# Side chains at the interface of a minibinder and RsbW

The target is the serine-protein kinase RsbW from Oceanobacillus iheyensis.

Target sequence: MSNYDYIEMKVPAKPEYVGVARLTLSGVANRMGFSYESIEDLKVAVSEAITNAVNHAYNDNESGEINIGFGIYEDHIEIMIADRGESFDLEKIKQETGPYHPEEPVEKLREGGFGLFLIEALMDDVKINNQYGVMIMMSKYIAEEEVDMDDDQISTTQ

Starting binder: SEEIAKEQEEVKEAILESLEEYKKDLEEEIKEKPPEEVAVNAKLTFRRMVKVADHALKLGELSEKNLKELLAEFKKMYEDILEQLAQ

The predicted pose of the binder on its target:
């Protein structure tokens, strides 16, 4: 049995509330010990996922809440974003979510947008559950501390 | 094969469009933020774009030729921002 803490928030499905989620994420990830680069990547990925959920909720004409969950583990964070405001049953969702199959909604997003490419490139794992609306789950592991005094990583892409 | 190449080219163009948008954001930052902060943000942008292109290559969404062209464009963007900061 894995030990984890869980934070969940419901926000109106409006672009104005992306910043609240980003602030919460920044605080959580900083306390967990993520590097500055990783925190910025997490913030970008979460912003894209929330924007996607906001757009989906708006297009479906539903009363407009989205649900955001943070699973806080010793060595990684799990983030869940859904276009409906119902609380997550984390254990049930994990049991019901099999290996990710990118053919359905991801293929459509690739035809129309850059955002999911970015999420998939920045996160260690991405899963989509679309049983009743769209839920994006993403995970990122805390990397070993980098020696960030070396700019070679930027200049070596020829 | 012909449709795959067309899809790969479309992915490349989408990445280039996003790069141009990020570059415009960085150029606005030059006007408003300390040079050291803009340099950090440009470095982060460069690293993210490389991660995106590498990910797309691994999925077969880009050719190796596309990757090489994209890396050259990412480097150019980064160098252009650094040159503007040096002025």

All structures and outcomes here are computed rather than measured, and real binding may differ.

## Step 1: L44Y/F46Y/R48L/D80E

On binder helix 2, Leu44 rests against the target's Tyr36, Glu37 and Glu40, while Arg48 forms a salt bridge with target Asp41 and touches Val44 and Leu122. Binder Phe46 and Asp80 make no lasting contact. Does L44Y/F46Y/R48L/D80E make this a weaker binder?

Result: Yes, it is predicted to be weaker, so the starting design remains the incumbent, the best so far. The variant cannot be placed reliably. Losing arginine's charge may matter, but the four mutations cannot be separated.

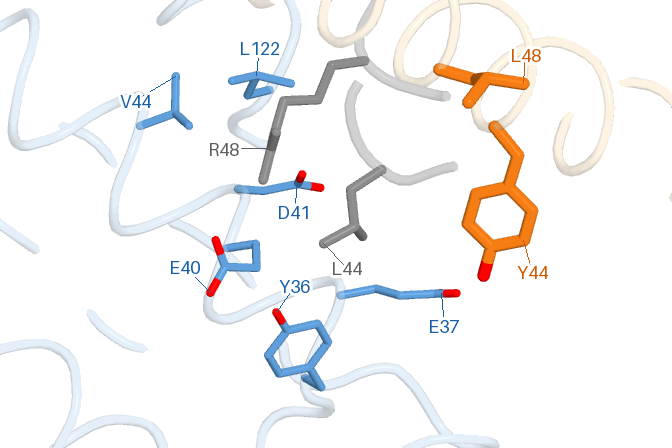
R48L and L44Y, with old side chains gray, new ones orange, and target Tyr36, Glu37, Glu40, Asp41, Val44 and Leu122 blue. Here and below, any dashes link polar atoms that lie close in one sampled model; the description keeps to bonds found in a majority of the models.

## Step 2: L44V/K75T

Binder Leu44, lying against target Tyr36, Glu37 and Glu40, shrinks to valine. Lys75 on binder helix 3, with no steady partner, becomes threonine. Should we worry that L44V/K75T might wreck binding?

Result: Yes, binding is predicted to worsen, and the incumbent stays. Valine may be too short to fill leucine's place, though no dependable pose confirms this.

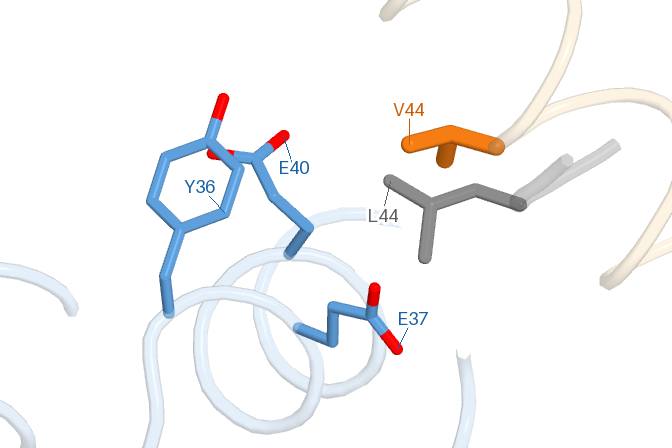
L44V beside target Tyr36, Glu37 and Glu40.

## Step 3: S18L/K51L

Ser18 on binder helix 1 touches target Phe114, and Lys51 on helix 2 forms salt bridges with target Glu37 and Asp41. How does S18L/K51L alter the interaction?

Result: The predicted interaction is diminished, and the pair is dropped. The pose is uncertain, but removing a positive charge from beside two acids is a plausible cost.

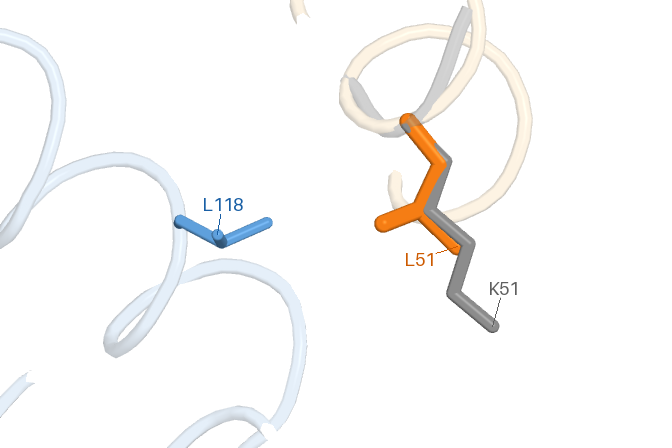
K51L near target Leu118, with the old binder overlaid on the new pose.

## Step 4: K43L

Lys43, on binder helix 2, has no consistent contact with the target. Is binding lost with K43L?

Result: No, predicted binding is roughly preserved, and the incumbent stands. The variant's placement is unresolved, but the lysine probably had little to lose.

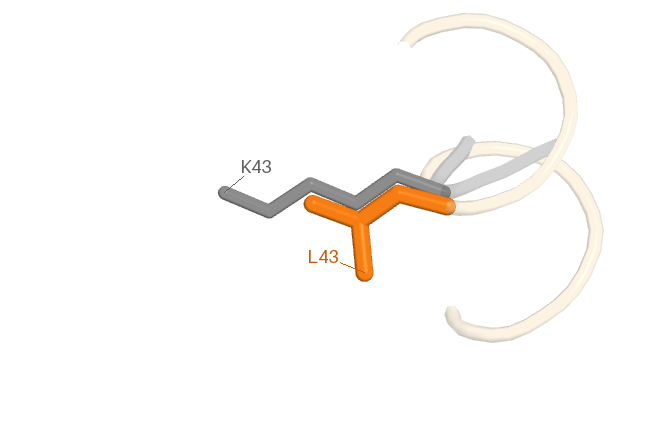
K43L, with the old binder overlaid on the new pose and no target residue near enough to draw.

## Step 5: A14I/L71K

Ala14 on binder helix 1 only grazes target Phe114, and Leu71 on helix 3 makes no stable contact. If A14I/L71K were the only difference from the incumbent, would binding remain the same?

Result: No, it is predicted to increase greatly, and this becomes the incumbent. Ile14 settles against target Leu109, while Lys71 still lacks a partner. Binder Glu10 gains a salt bridge with target Arg110, and binder Lys43 and Lys51 reach target Met149 and Leu122, respectively. The larger hydrophobic side chain plausibly anchors helix 1, though neither mutation is tested alone.

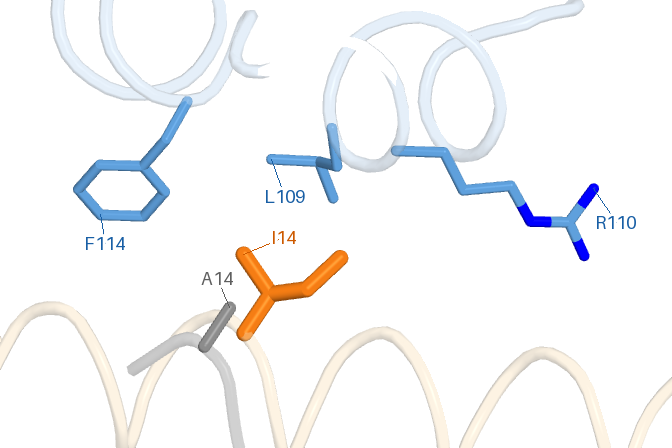
A14I among target Leu109, Arg110 and Phe114.

## Step 6: V40F/R48N

On binder helix 2, Val40 touches target Tyr36. Binder Arg48 pairs with target Asp41 and lies along Val44, Leu118 and Leu122. Does V40F/R48N weaken the binder?

Result: Yes, modelled binding is weaker, and neither mutation is kept. In a shifted pose, Phe40 merely brushes target Glu40, and Asn48 retains only target Leu118. Binder Glu10 also loses its salt bridge. Short, neutral asparagine probably cannot replace arginine's reach and charge, although phenylalanine may share the blame.

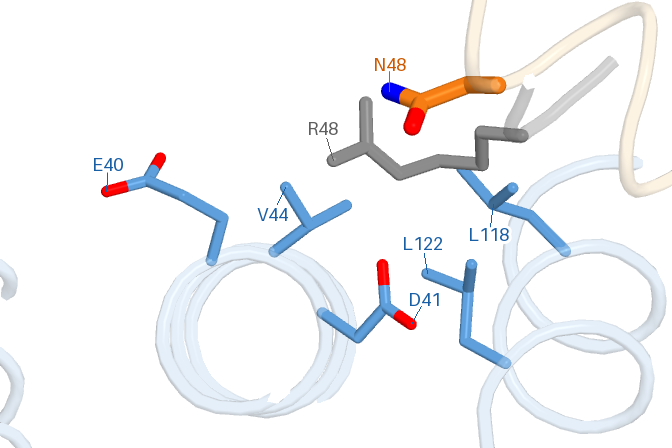
R48N with target Glu40, Asp41, Val44, Leu118 and Leu122.

## Step 7: I15L/V40L/L44Y/L59K

Binder Ile15 skims target Phe114, and Leu59, late in helix 2, skims target Pro102 and Phe117. Binder Val40 and Leu44 both meet target Tyr36, with Leu44 also reaching Glu37, Glu40 and Met149. Is there reason to fear I15L/V40L/L44Y/L59K?

Result: No, it seems to leave predicted binding alone, and the incumbent holds. The binder moves, Leu15 sits against target Phe114, Tyr44 keeps target Tyr36 and Glu37, and Lys59 pairs with target Glu120. Packing against target Leu109 is lost, so gains and losses may cancel.

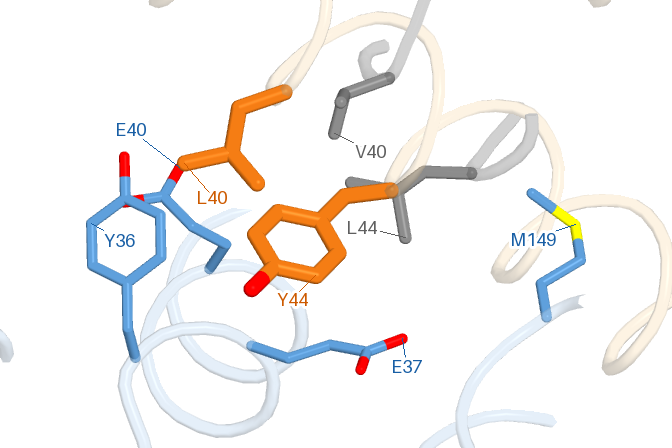
L44Y and V40L beside target Tyr36, Glu37, Glu40 and Met149.

## Step 8: K51Y

Binder Lys51 bridges target Glu37 and Asp41 and leans on Leu122. What does K51Y do to the interaction?

Result: The computed interaction is sharply diminished, so lysine stays. Tyr51 touches target Met149 but forms neither salt bridge, and binder Val11 and Ile14 leave target Leu109. This single mutation suggests that the acidic patch needs a positive partner here.

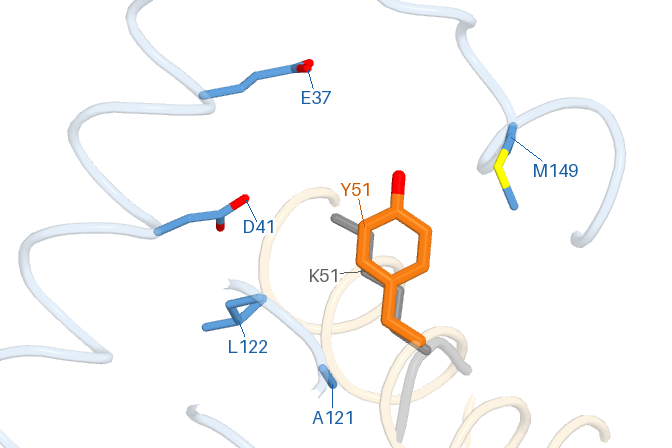
K51Y with target Glu37, Asp41, Ala121, Leu122 and Met149.

## Step 9: V11T/R48L/L59K/K65E

Val11 on binder helix 1 contacts target Leu109, and binder Arg48 holds target Asp41 and nearby hydrophobic residues. Binder Leu59 grazes target Pro102 and Phe117, while Lys65 on helix 3 has no steady partner. Is binding lost with V11T/R48L/L59K/K65E?

Result: Yes, predicted binding declines, and the incumbent remains. The pose shifts, with Thr11 hydrogen-bonding to target Arg110 and Lys59 pairing with target Glu120. Leu48 still touches target Val44 and Leu122 but cannot pair with Asp41. That loss, with reduced packing against target Leu109, may outweigh the new polar contacts.

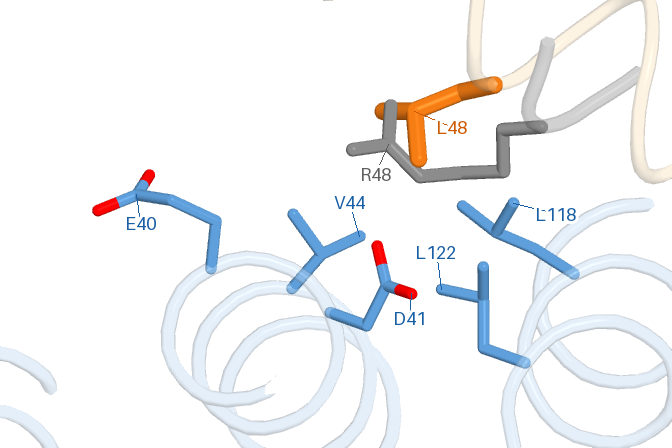
R48L among target Glu40, Asp41, Val44, Leu118 and Leu122.

## Step 10: S18L

Binder Ser18 is a small polar residue lying against target Phe114. With S18L as the only difference from the incumbent, would binding stay the same?

Result: No, it is expected to increase, and S18L joins the incumbent. Leu18 contacts both Phe114 and Leu118 of the target, and binder Ile15 closes onto Phe114. Leucine likely suits this hydrophobic surface better than serine. That points to K51L as the trouble in step 3, although the background differs.

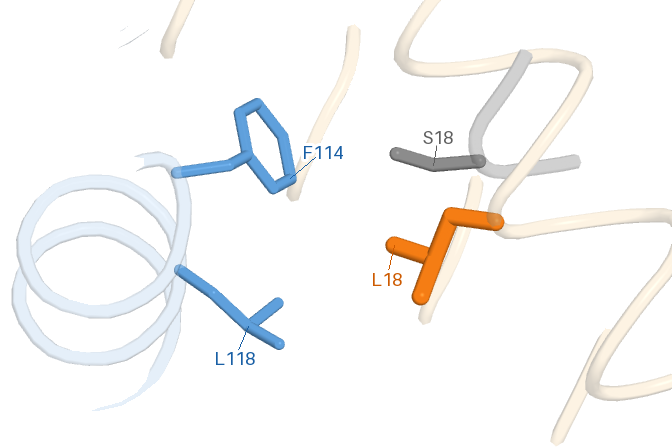
S18L against target Phe114 and Leu118.

## Step 11: R48L/A72E

Binder Arg48 pairs with target Asp41 and touches Val44 and Leu122. Ala72 on binder helix 3 just reaches target Gln158. Does R48L/A72E give a weaker binder?

Result: Yes, far weaker by prediction, and it is set aside. Leu48 meets target Leu118 and Leu122, and Glu72 finds no partner. The binder shifts, and its Ile14 and Ile15 leave target Phe114. Hydrophobic contact again seems a poor substitute for the salt bridge, though A72E may contribute.

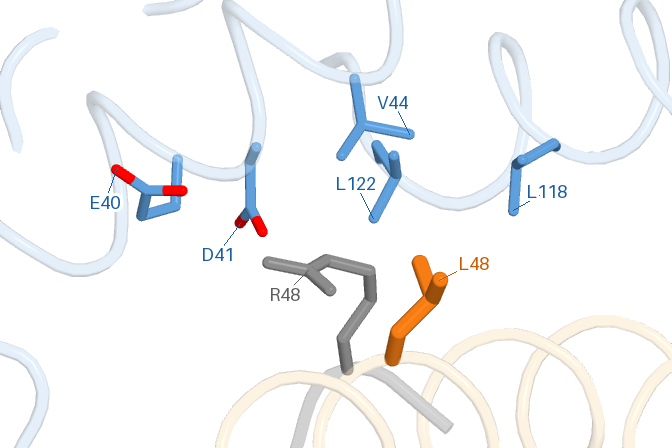
R48L beside target Glu40, Asp41, Val44, Leu118 and Leu122.

## Step 12: E10W/K43N/R47Y/R48K

Binder Glu10, Arg47 and Arg48 form salt bridges with target Arg110, Glu37 and Asp41, respectively. Binder Lys43 lightly touches the target's tail around Met149. Should E10W/K43N/R47Y/R48K worry us?

Result: Yes, binding is predicted to worsen greatly, and the incumbent stays. Trp10 lies against target Val106 and Glu107, Tyr47 hydrogen-bonds to target Asp41, and Lys48 pairs with target Glu48. In the altered pose, helix 1 loses contacts with target Phe114 and Leu118. Giving up the original charge pairs together probably costs more than these replacements return.

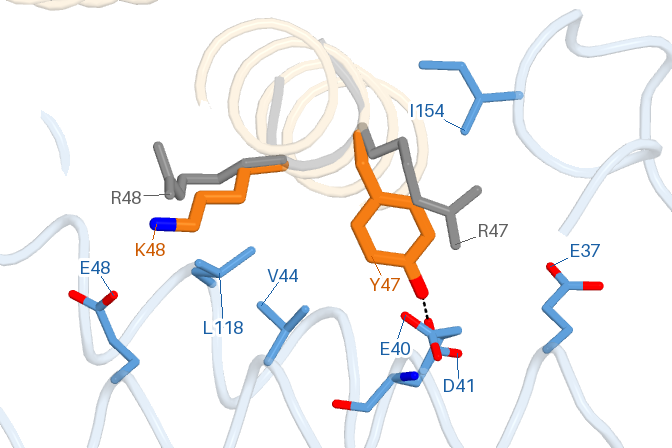
R47Y and R48K near target Glu37, Glu40, Asp41, Val44 and Glu48, with the old binder overlaid on the new pose.

## Step 13: K43Y

Binder Lys43 makes only glancing contact with target Met149, Asp150, Asp151 and Ile154. How does K43Y change the interaction?

Result: It leaves the modelled interaction essentially unaltered, and the incumbent is retained. Tyr43 only brushes target Met149, perhaps too lightly to matter. A new hydrogen bond from binder His55 to target Glu120 brings no evident benefit.

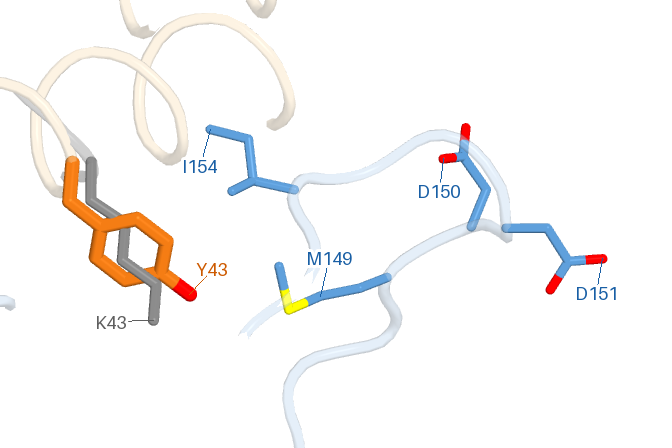
K43Y near target Met149, Asp150, Asp151 and Ile154.

## Step 14: L18V/K43Y/F46R/E61L

Binder Leu18 contacts target Phe114 and Leu118, and binder Lys43 skims the target's tail. Phe46 on helix 2 touches target Ile154, and Glu61, in the following loop, touches target Pro105. Is binding lost with L18V/K43Y/F46R/E61L?

Result: No, predicted binding improves, and all four mutations are kept. The pose shifts, and Val18 retains target Phe114, although binder Ile14 and Ile15 lose it. Tyr43 and Arg46 both lie against target Met149, with Arg46 hydrogen-bonding to its backbone, and Leu61 adds target Phe117. A better grip on that target loop and more hydrophobic cover for Phe117 may explain the gain, but no single mutation can claim it.

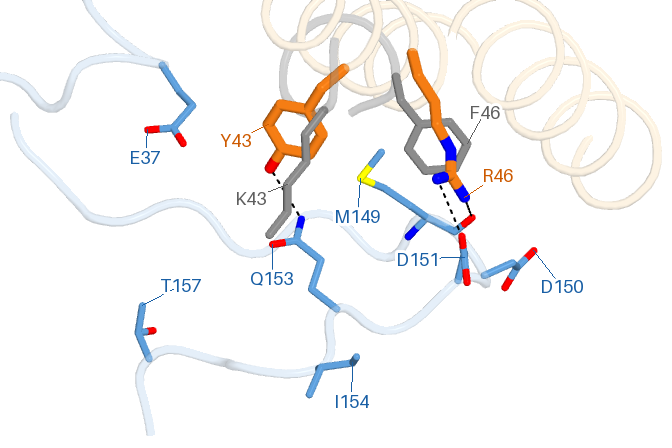
F46R and K43Y with target Glu37, Met149, Asp150, Gln153 and Ile154.

## What RsbW wants from a binder

The best design comes from step 14 and is predicted to bind far better than the start, with a confidently modelled interface. It carries A14I/S18V/K43Y/F46R/E61L/L71K.

Final binder: SEEIAKEQEEVKEIILEVLEEYKKDLEEEIKEKPPEEVAVNAYLTRRRMVKVADHALKLGLLSEKNLKELKAEFKKMYEDILEQLAQ

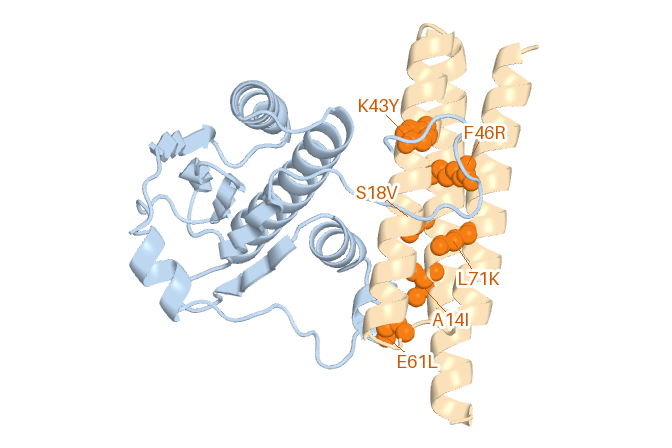
The final complex, with the target pale blue, the binder pale orange and side chains that differ from the start as orange spheres.

The predictions favor long, positive side chains at binder positions 47, 48 and 51, all of which finally pair with target Asp41. The evidence is clearest for Lys51, the only one mutated alone. Every variant replacing Arg48 also fares worse, even with lysine, though always alongside other mutations.

They also favor hydrophobic residues at binder positions 11 and 14 against target Leu109, at 18 against Phe114, and at 52, 59 and 61 around Phe117. Beside this patch, the binder's acidic Glu10 pairs with target Arg110. Binder Val40 and Leu44 cover target Tyr36, while Tyr43, Arg46 and Val50 engage target Met149, although changing position 43 alone makes little difference.

What the predictions discourage is trading the central salt bridges for hydrophobic or aromatic bulk. New contacts alone are no sign of progress, especially when they come with lost packing between helix 1 and target Leu109.